Student: The target is a DUF5615 family PIN-like protein from Streptomyces, and the binder is a 94-residue minibinder.
Target sequence: MKPLTPGFMLTRNPMPRHHYPHKIALDENMPRCRKFPALNEAFDVVHVRDDWGLGGSGDQLIYEAAVKAGRVLITYDRTGYIHLVGTLSDAGVVRVSDLTPLPQLDAELTSFFKGRTPTSLRLQYVRLDENRRVSD
Starting binder, the first incumbent: MSKEEKAIEEMIKLLKELMKSLKKGEYDPKIAKKLLAAAKESGARENPEGVMIVIIAAKKPKNRKQAYRIANRLKRELKRELKRLKREREEEED

A model of the two together, with the target as the first chain:
Amino acid sequence: MKPLTPGFMLTRNPMPRHHYPHKIALDENMPRCRKFPALNEAFDVVHVRDDWGLGGSGDQLIYEAAVKAGRVLITYDRTGYIHLVGTLSDAGVVRVSDLTPLPQLDAELTSFFKGRTPTSLRLQYVRLDENRRVSD
Amino acid sequence: MSKEEKAIEEMIKLLKELMKSLKKGEYDPKIAKKLLAAAKESGARENPEGVMIVIIAAKKPKNRKQAYRIANRLKRELKRELKRLKREREEEED
């Protein structure tokens, strides 16, 4: 059998990813992107404070920015985004615990996003810290 | 000078103009429209996103101090990007 891949893969067409590319925004209270090496390598990740200068902004402005950028928002904030999700055509919000050690959180987030499409997260408020279903 | 470098120079100029308006507590949508158009021509996909963040903040009077700060940060980043691109172009002209 002839090898079909090496020359084709070197023709300036990058390999297709095995999962959908997510665009992700870390809320202002999250650690910096560099604290999430697996997530940041697998996906397009920005931090709203470090990359957008939105530190000290209210949840409404951060939510609107994430919506406009087409980015799912990851947050430690327990209540600030639950009433905003679905008010615009958002890419979803994922709530996580600030009690989860960062290496574990990085792995959990990476696995979570690898396991689903960006479309499946639109308009969803996901409580990853409560170990619940994504939908509803 | 490349098309991308010209677009980045135009962005810097337009950000300075927008920042003058924001300092007065004002928002000029004509400047913002030109800025977004220049960002799309700059060749870096991050530049339209950065401009949209400035615009979202600038549209609301309560956020115009922050919009000024965001715009200034973007301007500084663009100046660094422009310097890098000019250096790379000069090295490739040998």
């Amino acid at each position: 059998m002839k090898p079909l891949t090496p020359g084709f893969m070197l023709t300036r067409n990058p390999m297709p990813r095995h999962h959908y590319p997510h665009k992700i925004a870390l809320d202002e209270n999250m650690p910096r992107c560099r604290k999430f090496p697996a997530l940041n390598e697998a996906f397009d990740v920005v931090h709203v404070r470090d990359d957008w200068g939105l530190g000290g902004s209210g949840d409404q402005l951060i939510y609107e920015a994430a919506v406009k950028a087409g980015r799912v928002l990851i947050t430690y904030d327990r209540t600030g985004y639950i009433h905003l999700v679905g008010t615009l055509s958002d890419a979803g919000v994922v709530r996580v615990s600030d009690l989860t050690p960062l290496p574990q959180l990085d792995a959990e987030l990476t696995s979570f996003f690898k396991g689903r499409t960006p479309t499946s997260l639109r308009l969803q408020y996901v409580r990853l810290d409560e170990n619940r279903r994504v939908s509803d | 000078m490349s098309k991308e470098e010209k677009a980045i120079e135009e962005m810097i100029k337009l950000l300075k103009e927008l920042m003058k308006s924001l300092k007065k507590g004002e928002y000029d949508p004509k400047i913002a429209k030109k800025l977004l158009a220049a960002a799309k021509e700059s060749g870096a996909r991050e530049n339209p996103e950065g401009v949209m963040i400035v615009i979202i903040a600038a549209k609301k009077p309560k956020n115009r101090k922050q919009a000024y700060r965001i715009a200034n940060r973007l301007k500084r980043e663009l100046k660094r990007e422009l310097k890098r691109l000019k250096r790379e172009r000069e090295e490739e002209e040998d």
Every structure and every binding effect discussed here is computed, by modelling the interfaces and scoring them, and none is measured.

Student: Round one is Glu49Lys. Glu49 is on the binder's third helix, where it forms salt bridges with the target's Lys23 and Arg71 and lies against the target's Trp52 and Ala69. Does this mutation strengthen the binding of the binder to the target?

Tutor: No, binding is predicted to get much weaker, so the incumbent stays. The model no longer settles on a reliable pose, so there are no new contacts to read. A likely reason is charge: lysine puts a positive group where the target is already positive.

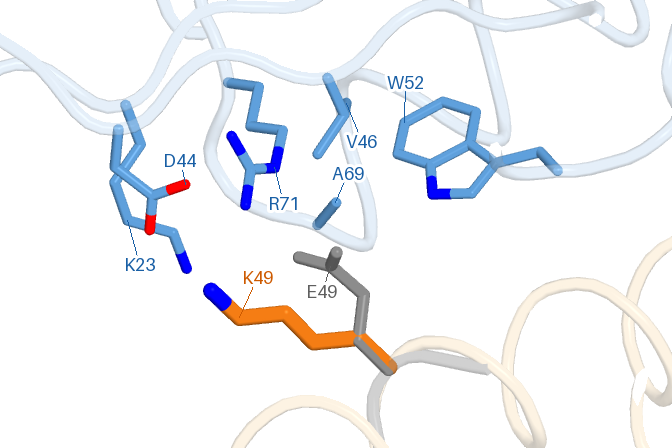
Glu49Lys on the earlier design's pose, with the old side chain gray, the new one orange and target residues including Lys23, Trp52 and Arg71 blue. Here and below, any dashes link polar atoms that lie close in one sampled model; the text follows the consensus of the predictions, so the two can differ.

Student: Round two stays at that position with Glu49Phe, so the same salt bridges and the same neighbors are at stake. How does it look for binding?

Tutor: Poor; binding is predicted to deteriorate badly, and the incumbent is kept. Again the model gives no dependable pose. Phenylalanine could in principle suit Trp52, but it has no charge to offer Lys23 and Arg71, which probably matters more.

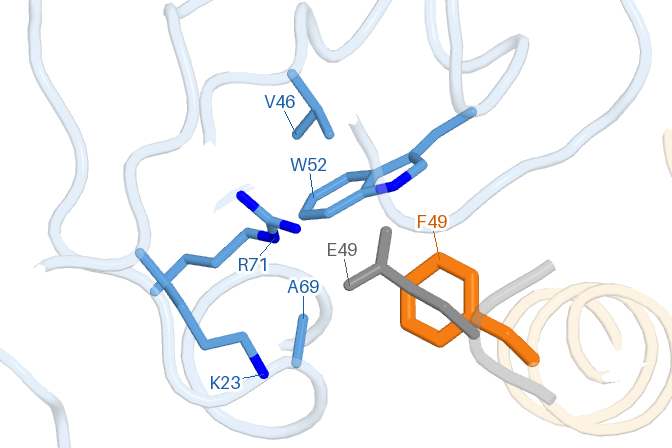
Glu49Phe, with the target's Lys23, Val46, Trp52, Ala69 and Arg71.

Student: Round three moves to the fourth helix. Arg73's side chain hydrogen-bonds to the target's backbone at Arg49 and Asp50. State how the Arg73Leu substitution alters the interaction between the binder and the target.

Tutor: The interaction is predicted to be diminished, clearly though not as drastically as in the first two rounds. The incumbent stands. No trustworthy pose emerges for the mutant. Leucine's side chain can't hydrogen-bond, so the loss of those backbone contacts is a reasonable suspect.

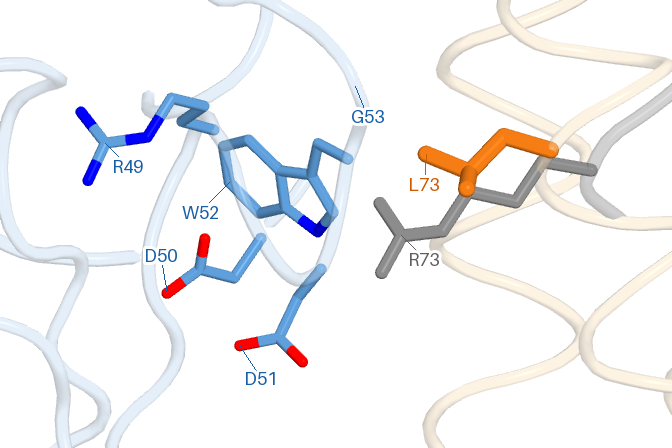
Arg73Leu, with the target's Arg49, Asp50, Asp51, Trp52 and Gly53.

Student: Round four is Asn63Gln, in the loop between the third and fourth helices. Asn63 only grazes the target's Leu61. I'm worried this mutation might wreck binding. Should I be?

Tutor: No, it is predicted to leave binding about where it was, so the incumbent is unchanged. Gln63 makes only light contact with the target's Ser57 and Leu61. One small polar side chain replaces another at a lightly used spot, which probably explains the flat result.

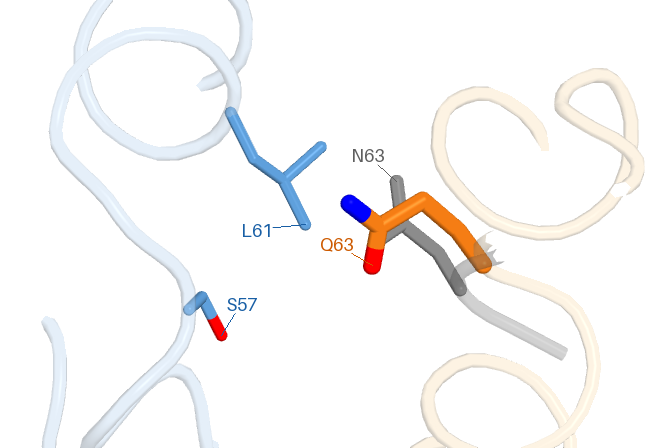
Asn63Gln, with the target's Ser57 and Leu61.

Student: Round five is on the fourth helix, where Ile70 sits against the target's Leu54. True or false: relative to the incumbent, Ile70Leu would favor binding to the target.

Tutor: False; binding is predicted to be essentially unaffected, and Ile70 stays. Leu70 keeps the contact with Leu54 and also meets the target's Gly53. The two side chains are similar in size and equally greasy, so a near tie seems natural.

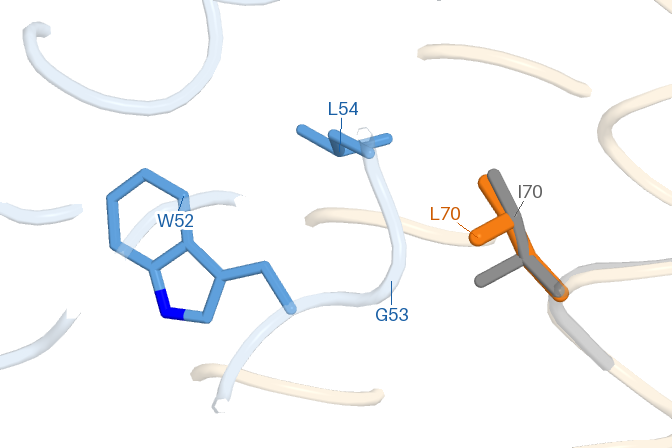
Ile70Leu, the old binder laid onto the new pose, with the target's Trp52, Gly53 and Leu54.

Student: Round six returns to Glu49, with its salt bridges to Lys23 and Arg71 and its contacts with Trp52 and Ala69. Glu49Asp keeps the negative charge on a shorter side chain. Does it strengthen binding?

Tutor: No, binding is predicted to become much weaker, and the incumbent holds. The model finds no pose it can stand behind. Since the charge is kept, the shorter reach is the likely problem.

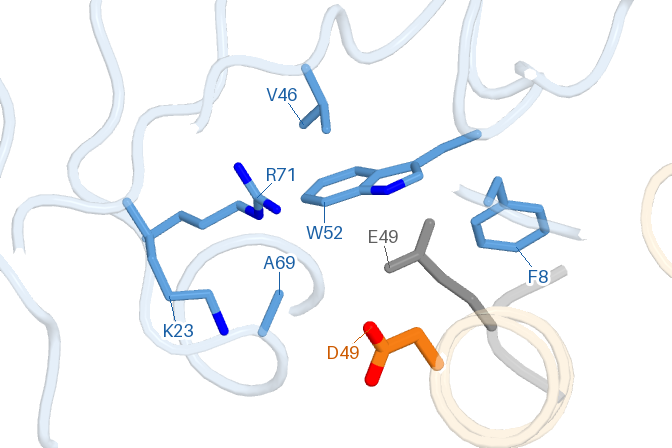
Glu49Asp in the starting design, with target residues including Lys23, Trp52, Ala69 and Arg71.

Student: Round seven is Gln66Ile, on the fourth helix. Gln66's side chain hydrogen-bonds to the target's Ser57 and to the backbone of its Gly53. How does the mutation look for binding?

Tutor: Promising: binding is predicted to improve by a large margin, so Gln66Ile is carried forward in a new incumbent. Ile66 gives up those hydrogen bonds and nestles against the target's Ser57 and Leu61. Elsewhere, the binder's Arg69 gains a hydrogen bond to the backbone of the target's Gly55. Greasy contact with Leu61 may be worth more than the polar contacts it replaces.

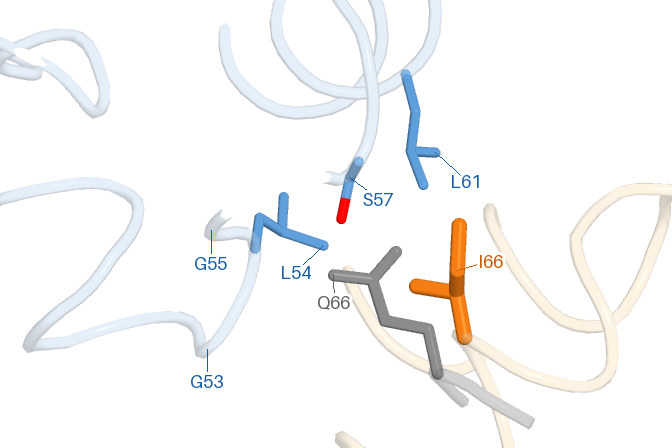
Gln66Ile, with the target's Gly53, Leu54, Gly55, Ser57 and Leu61.

Student: Round eight tests Glu49Leu in that new incumbent. There Glu49 has a salt bridge with the target's Arg71, a hydrogen bond to its Trp52, and contacts with Trp52, Ala69 and Arg71. State how the substitution alters the interaction.

Tutor: The interaction is predicted to be greatly diminished, and the incumbent remains. No pose comes out with confidence. Leucine is close to glutamate in size but uncharged, so it can't replace the salt bridge.

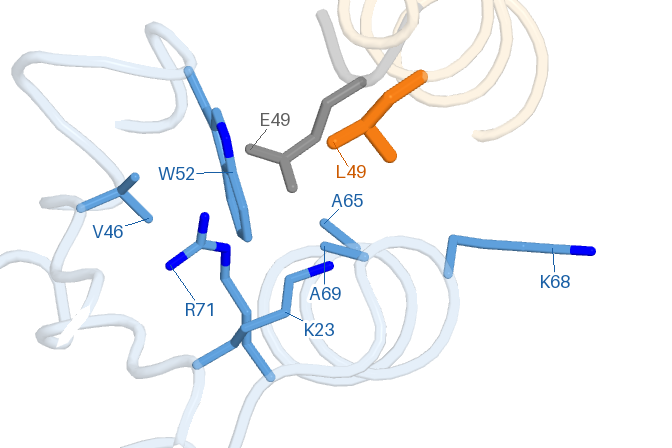
Glu49Leu, with target residues including Lys23, Trp52, Ala69 and Arg71.

Student: Round nine combines Met52Trp, Ile56Leu and Ile70Met. Met52 lies on the target's Lys68, Ile56 on its Glu64 and Lys68, and Ile70 on its Gly53 and Leu54. I'm worried the set might wreck binding. Should I be?

Tutor: Yes, binding is predicted to worsen severely, and none of the three is kept. Trp52 still covers Lys68, Leu56 reaches the target's Leu61, Glu64 and Ala65, and Met70 keeps its neighbors. But the whole pose shifts: the binder's Glu49 loses its hydrogen bond to the target's Trp52, and Ile53 trades Leu54 for Lys68. The three came together, so the blame can't be assigned.

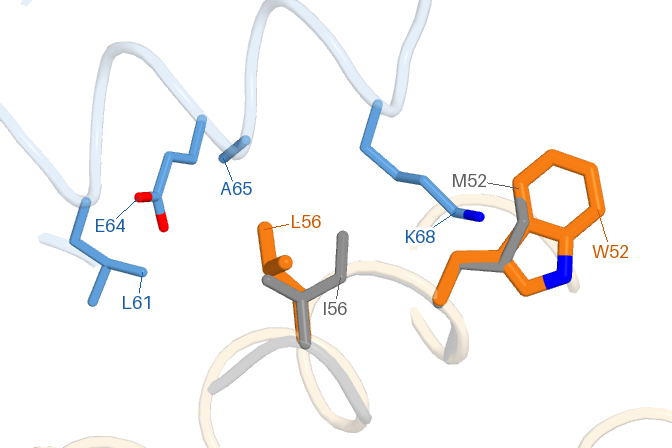
Met52Trp and Ile56Leu, the old binder laid onto the new pose, with the target's Leu61, Glu64, Ala65 and Lys68.

Student: Round ten retries Glu49Asp, now alongside Ile66. The glutamate holds Arg71 by a salt bridge, hydrogen-bonds to Trp52 and touches Ala69. True or false: relative to the incumbent, it would favor binding.

Tutor: False; it is predicted to disfavor binding strongly, so Glu49 stays. Asp49 has only faint contact with the target's Arg71. That again fits a side chain with the right charge but too little length.

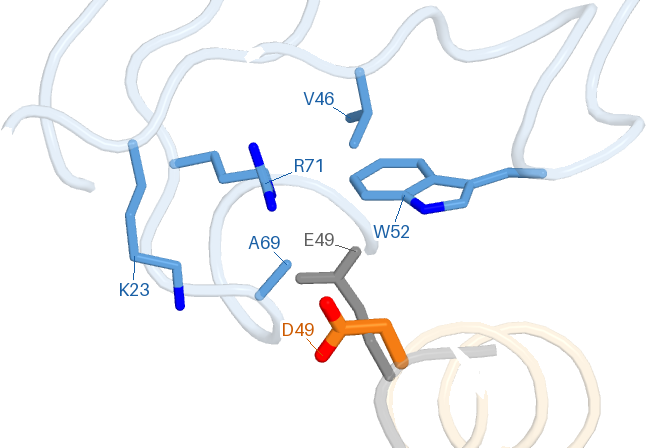
Glu49Asp in the design carrying Ile66, with the target's Lys23, Val46, Trp52, Ala69 and Arg71.

Student: Round eleven is Ile70Val, at the position that rests on the target's Gly53 and Leu54. Does it strengthen binding?

Tutor: No, binding is predicted to stay about the same, and the incumbent is unchanged. Val70 touches the target's Trp52, Gly53 and Leu54 only lightly. It is smaller but still greasy, which may be enough here.

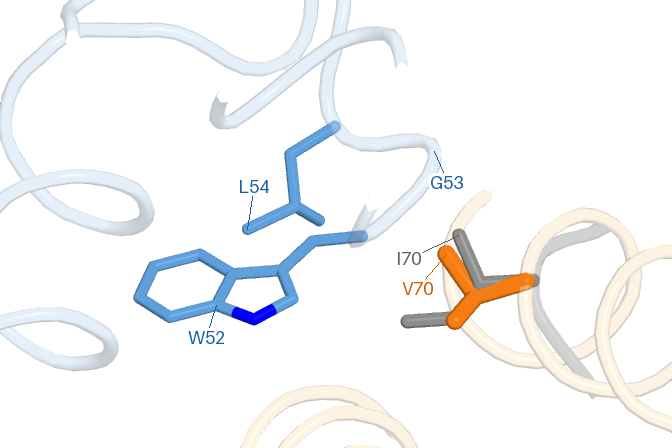
Ile70Val, with the target's Trp52, Gly53 and Leu54.

Student: Round twelve is Ile56Ala, on the third helix. Ile56 lies along the target's Glu64 and Lys68. How does it look for binding?

Tutor: Poor; binding is predicted to deteriorate sharply, and Ile56 is retained. The model can't place the mutant with confidence. Alanine is much smaller, so the likely cost is lost contact surface.

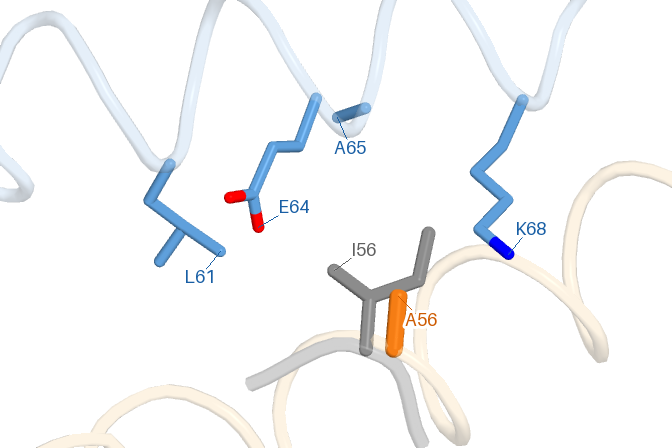
Ile56Ala, with the target's Leu61, Glu64, Ala65 and Lys68.

Student: Round thirteen is Glu49Arg, replacing the residue that pairs with the target's Arg71 and contacts its Trp52 and Ala69. State how it alters the interaction.

Tutor: The interaction is predicted to be far weaker, and the incumbent stays. No reliable pose appears. Arginine is long but positively charged, so it probably repels Arg71 and Lys23 rather than pairing with them.

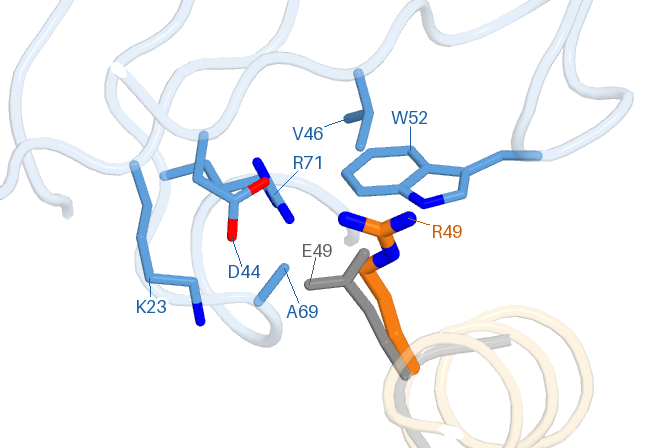
Glu49Arg on the earlier design's pose, with target residues including Lys23, Asp44, Trp52 and Arg71.

Student: Round fourteen is Met52Asp, on the third helix, where Met52 lies on the target's Lys68. I'm worried it might wreck binding. Should I be?

Tutor: No, it is predicted to enhance binding, by a plain margin, and Met52Asp joins Gln66Ile in the new incumbent. Asp52 still sits against Lys68. A negative side chain beside a positive one is a plausible reason, though the model shows no outright salt bridge.

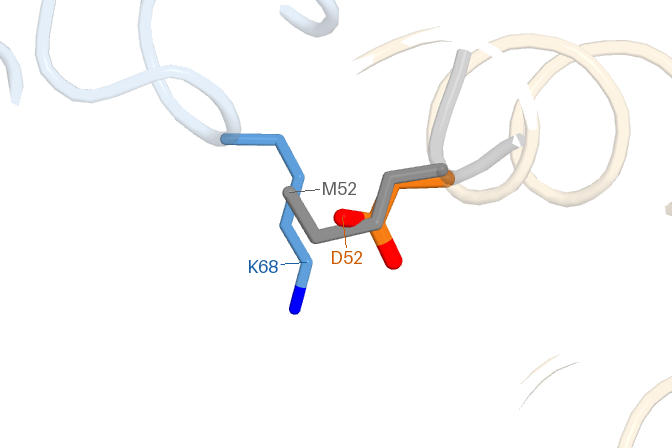
Met52Asp, with the target's Lys68.

Student: Round fifteen is Glu49Gln, which nearly keeps glutamate's size but drops its charge. In this incumbent Glu49 has salt bridges with Lys23 and Arg71, a hydrogen bond to Trp52 and contact with Ala69. True or false: it would favor binding.

Tutor: False; binding is predicted to fall steeply, and the incumbent is kept. Gln49 retains only Ala69, the pose shifts, and the binder's Arg73 loses its contact with the target's Gly53. Size alone evidently doesn't suffice, so the charge seems to matter too.

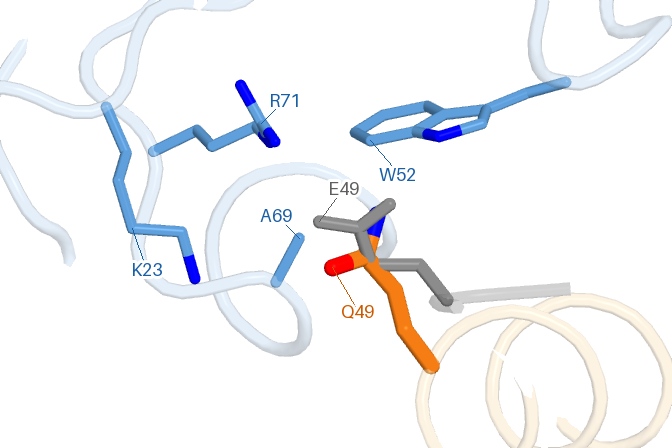
Glu49Gln, with the target's Lys23, Trp52, Ala69 and Arg71.

Student: Round sixteen joins Glu49Phe, Asn63Glu and Ile70Leu. Glu49 has the contacts just described, Asn63 touches the target's Leu61, and Ile70 meets its Gly53 and Leu54. Does the set strengthen binding?

Tutor: No, binding is predicted to get much weaker, and all three are dropped. Phe49 lies on the target's Trp52, Lys68 and Ala69, Glu63 gains a hydrogen bond to the backbone of its Gly58, and Leu70 keeps only Gly53. The pose shifts, and Arg73 loses its hydrogen bond to the backbone of Asp50. Losing Glu49's charge is a fair suspect, but the set doesn't isolate it.

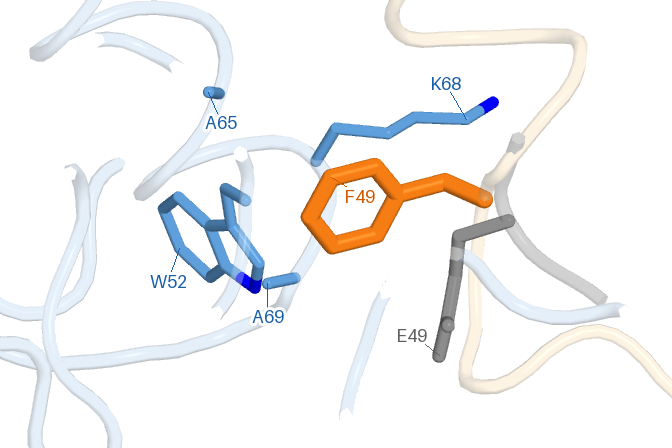
Glu49Phe from the triple mutant, the old binder laid onto the new pose, with the target's Trp52, Ala65, Lys68 and Ala69.

Student: Round seventeen joins Gly50Met, Ile53Val and Lys60Asp. Gly50 has no steady contact, Ile53 sits among the target's Trp52, Leu54 and Ala65, and Lys60 forms a salt bridge with its Glu64. How does the set look for binding?

Tutor: Promising: binding is predicted to improve plainly, and all three are carried forward. Met50 now covers Trp52, Val53 keeps Ile53's neighbors, and Asp60 has no steady contact, so the salt bridge is gone. The added contact with Trp52 may help, but the mutations weren't separated.

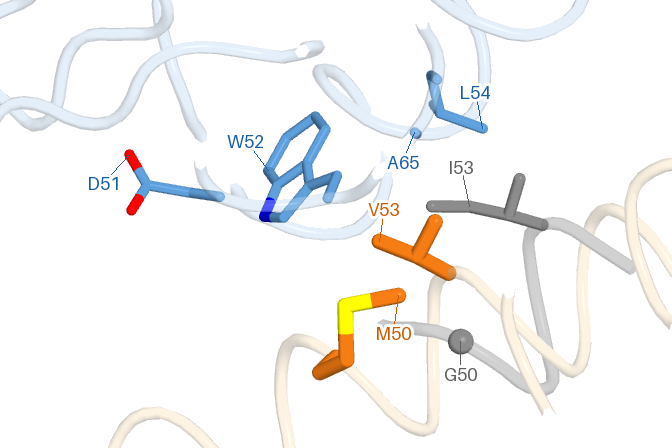
Gly50Met and Ile53Val, with the target's Asp51, Trp52, Leu54 and Ala65.

Student: So where does the design end up?

Tutor: This last incumbent is the best overall, predicted to bind far better than the start. It carries Gln66Ile, Met52Asp, Gly50Met, Ile53Val and Lys60Asp.
Final binder: MSKEEKAIEEMIKLLKELMKSLKKGEYDPKIAKKLLAAAKESGARENPEMVDVVIIAAKDPKNRKIAYRIANRLKRELKRELKRLKREREEEED

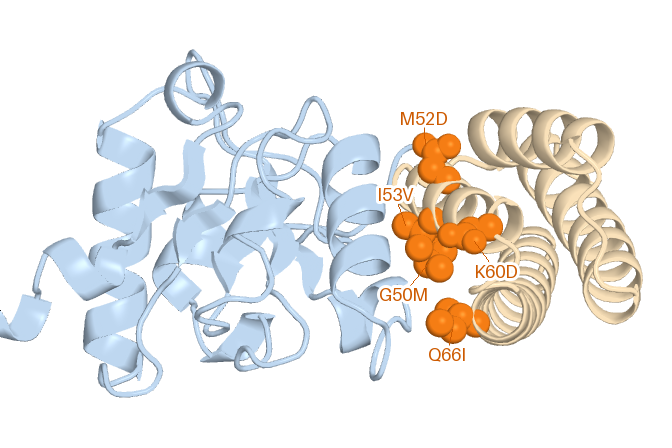
The whole final complex, target pale blue and binder pale orange, with side chains that differ from the start as orange spheres.

Student: What does this target want from a binder?

Tutor: Above all, the predictions favor glutamate at 49, facing the target's Lys23, Trp52, Ala69 and Arg71. Reversed charge, lost charge and a shorter acid all fare much worse there. They also favor a bulky greasy residue at 56, where alanine fails, and isoleucine over glutamine at 66, near Leu61. At 70, isoleucine, leucine and valine score alike. Arginine at 73 looks worth keeping for its hydrogen bonds to the target's backbone, and aspartate at 52 suits the neighborhood of Lys68. Asparagine and glutamine are interchangeable at 63. Methionine at 50, valine at 53 and aspartate at 60 are favored only as a set, so their separate worth is unknown. The things to avoid are positive charge near Lys23 and Arg71, and trimming the greasy contact at 56.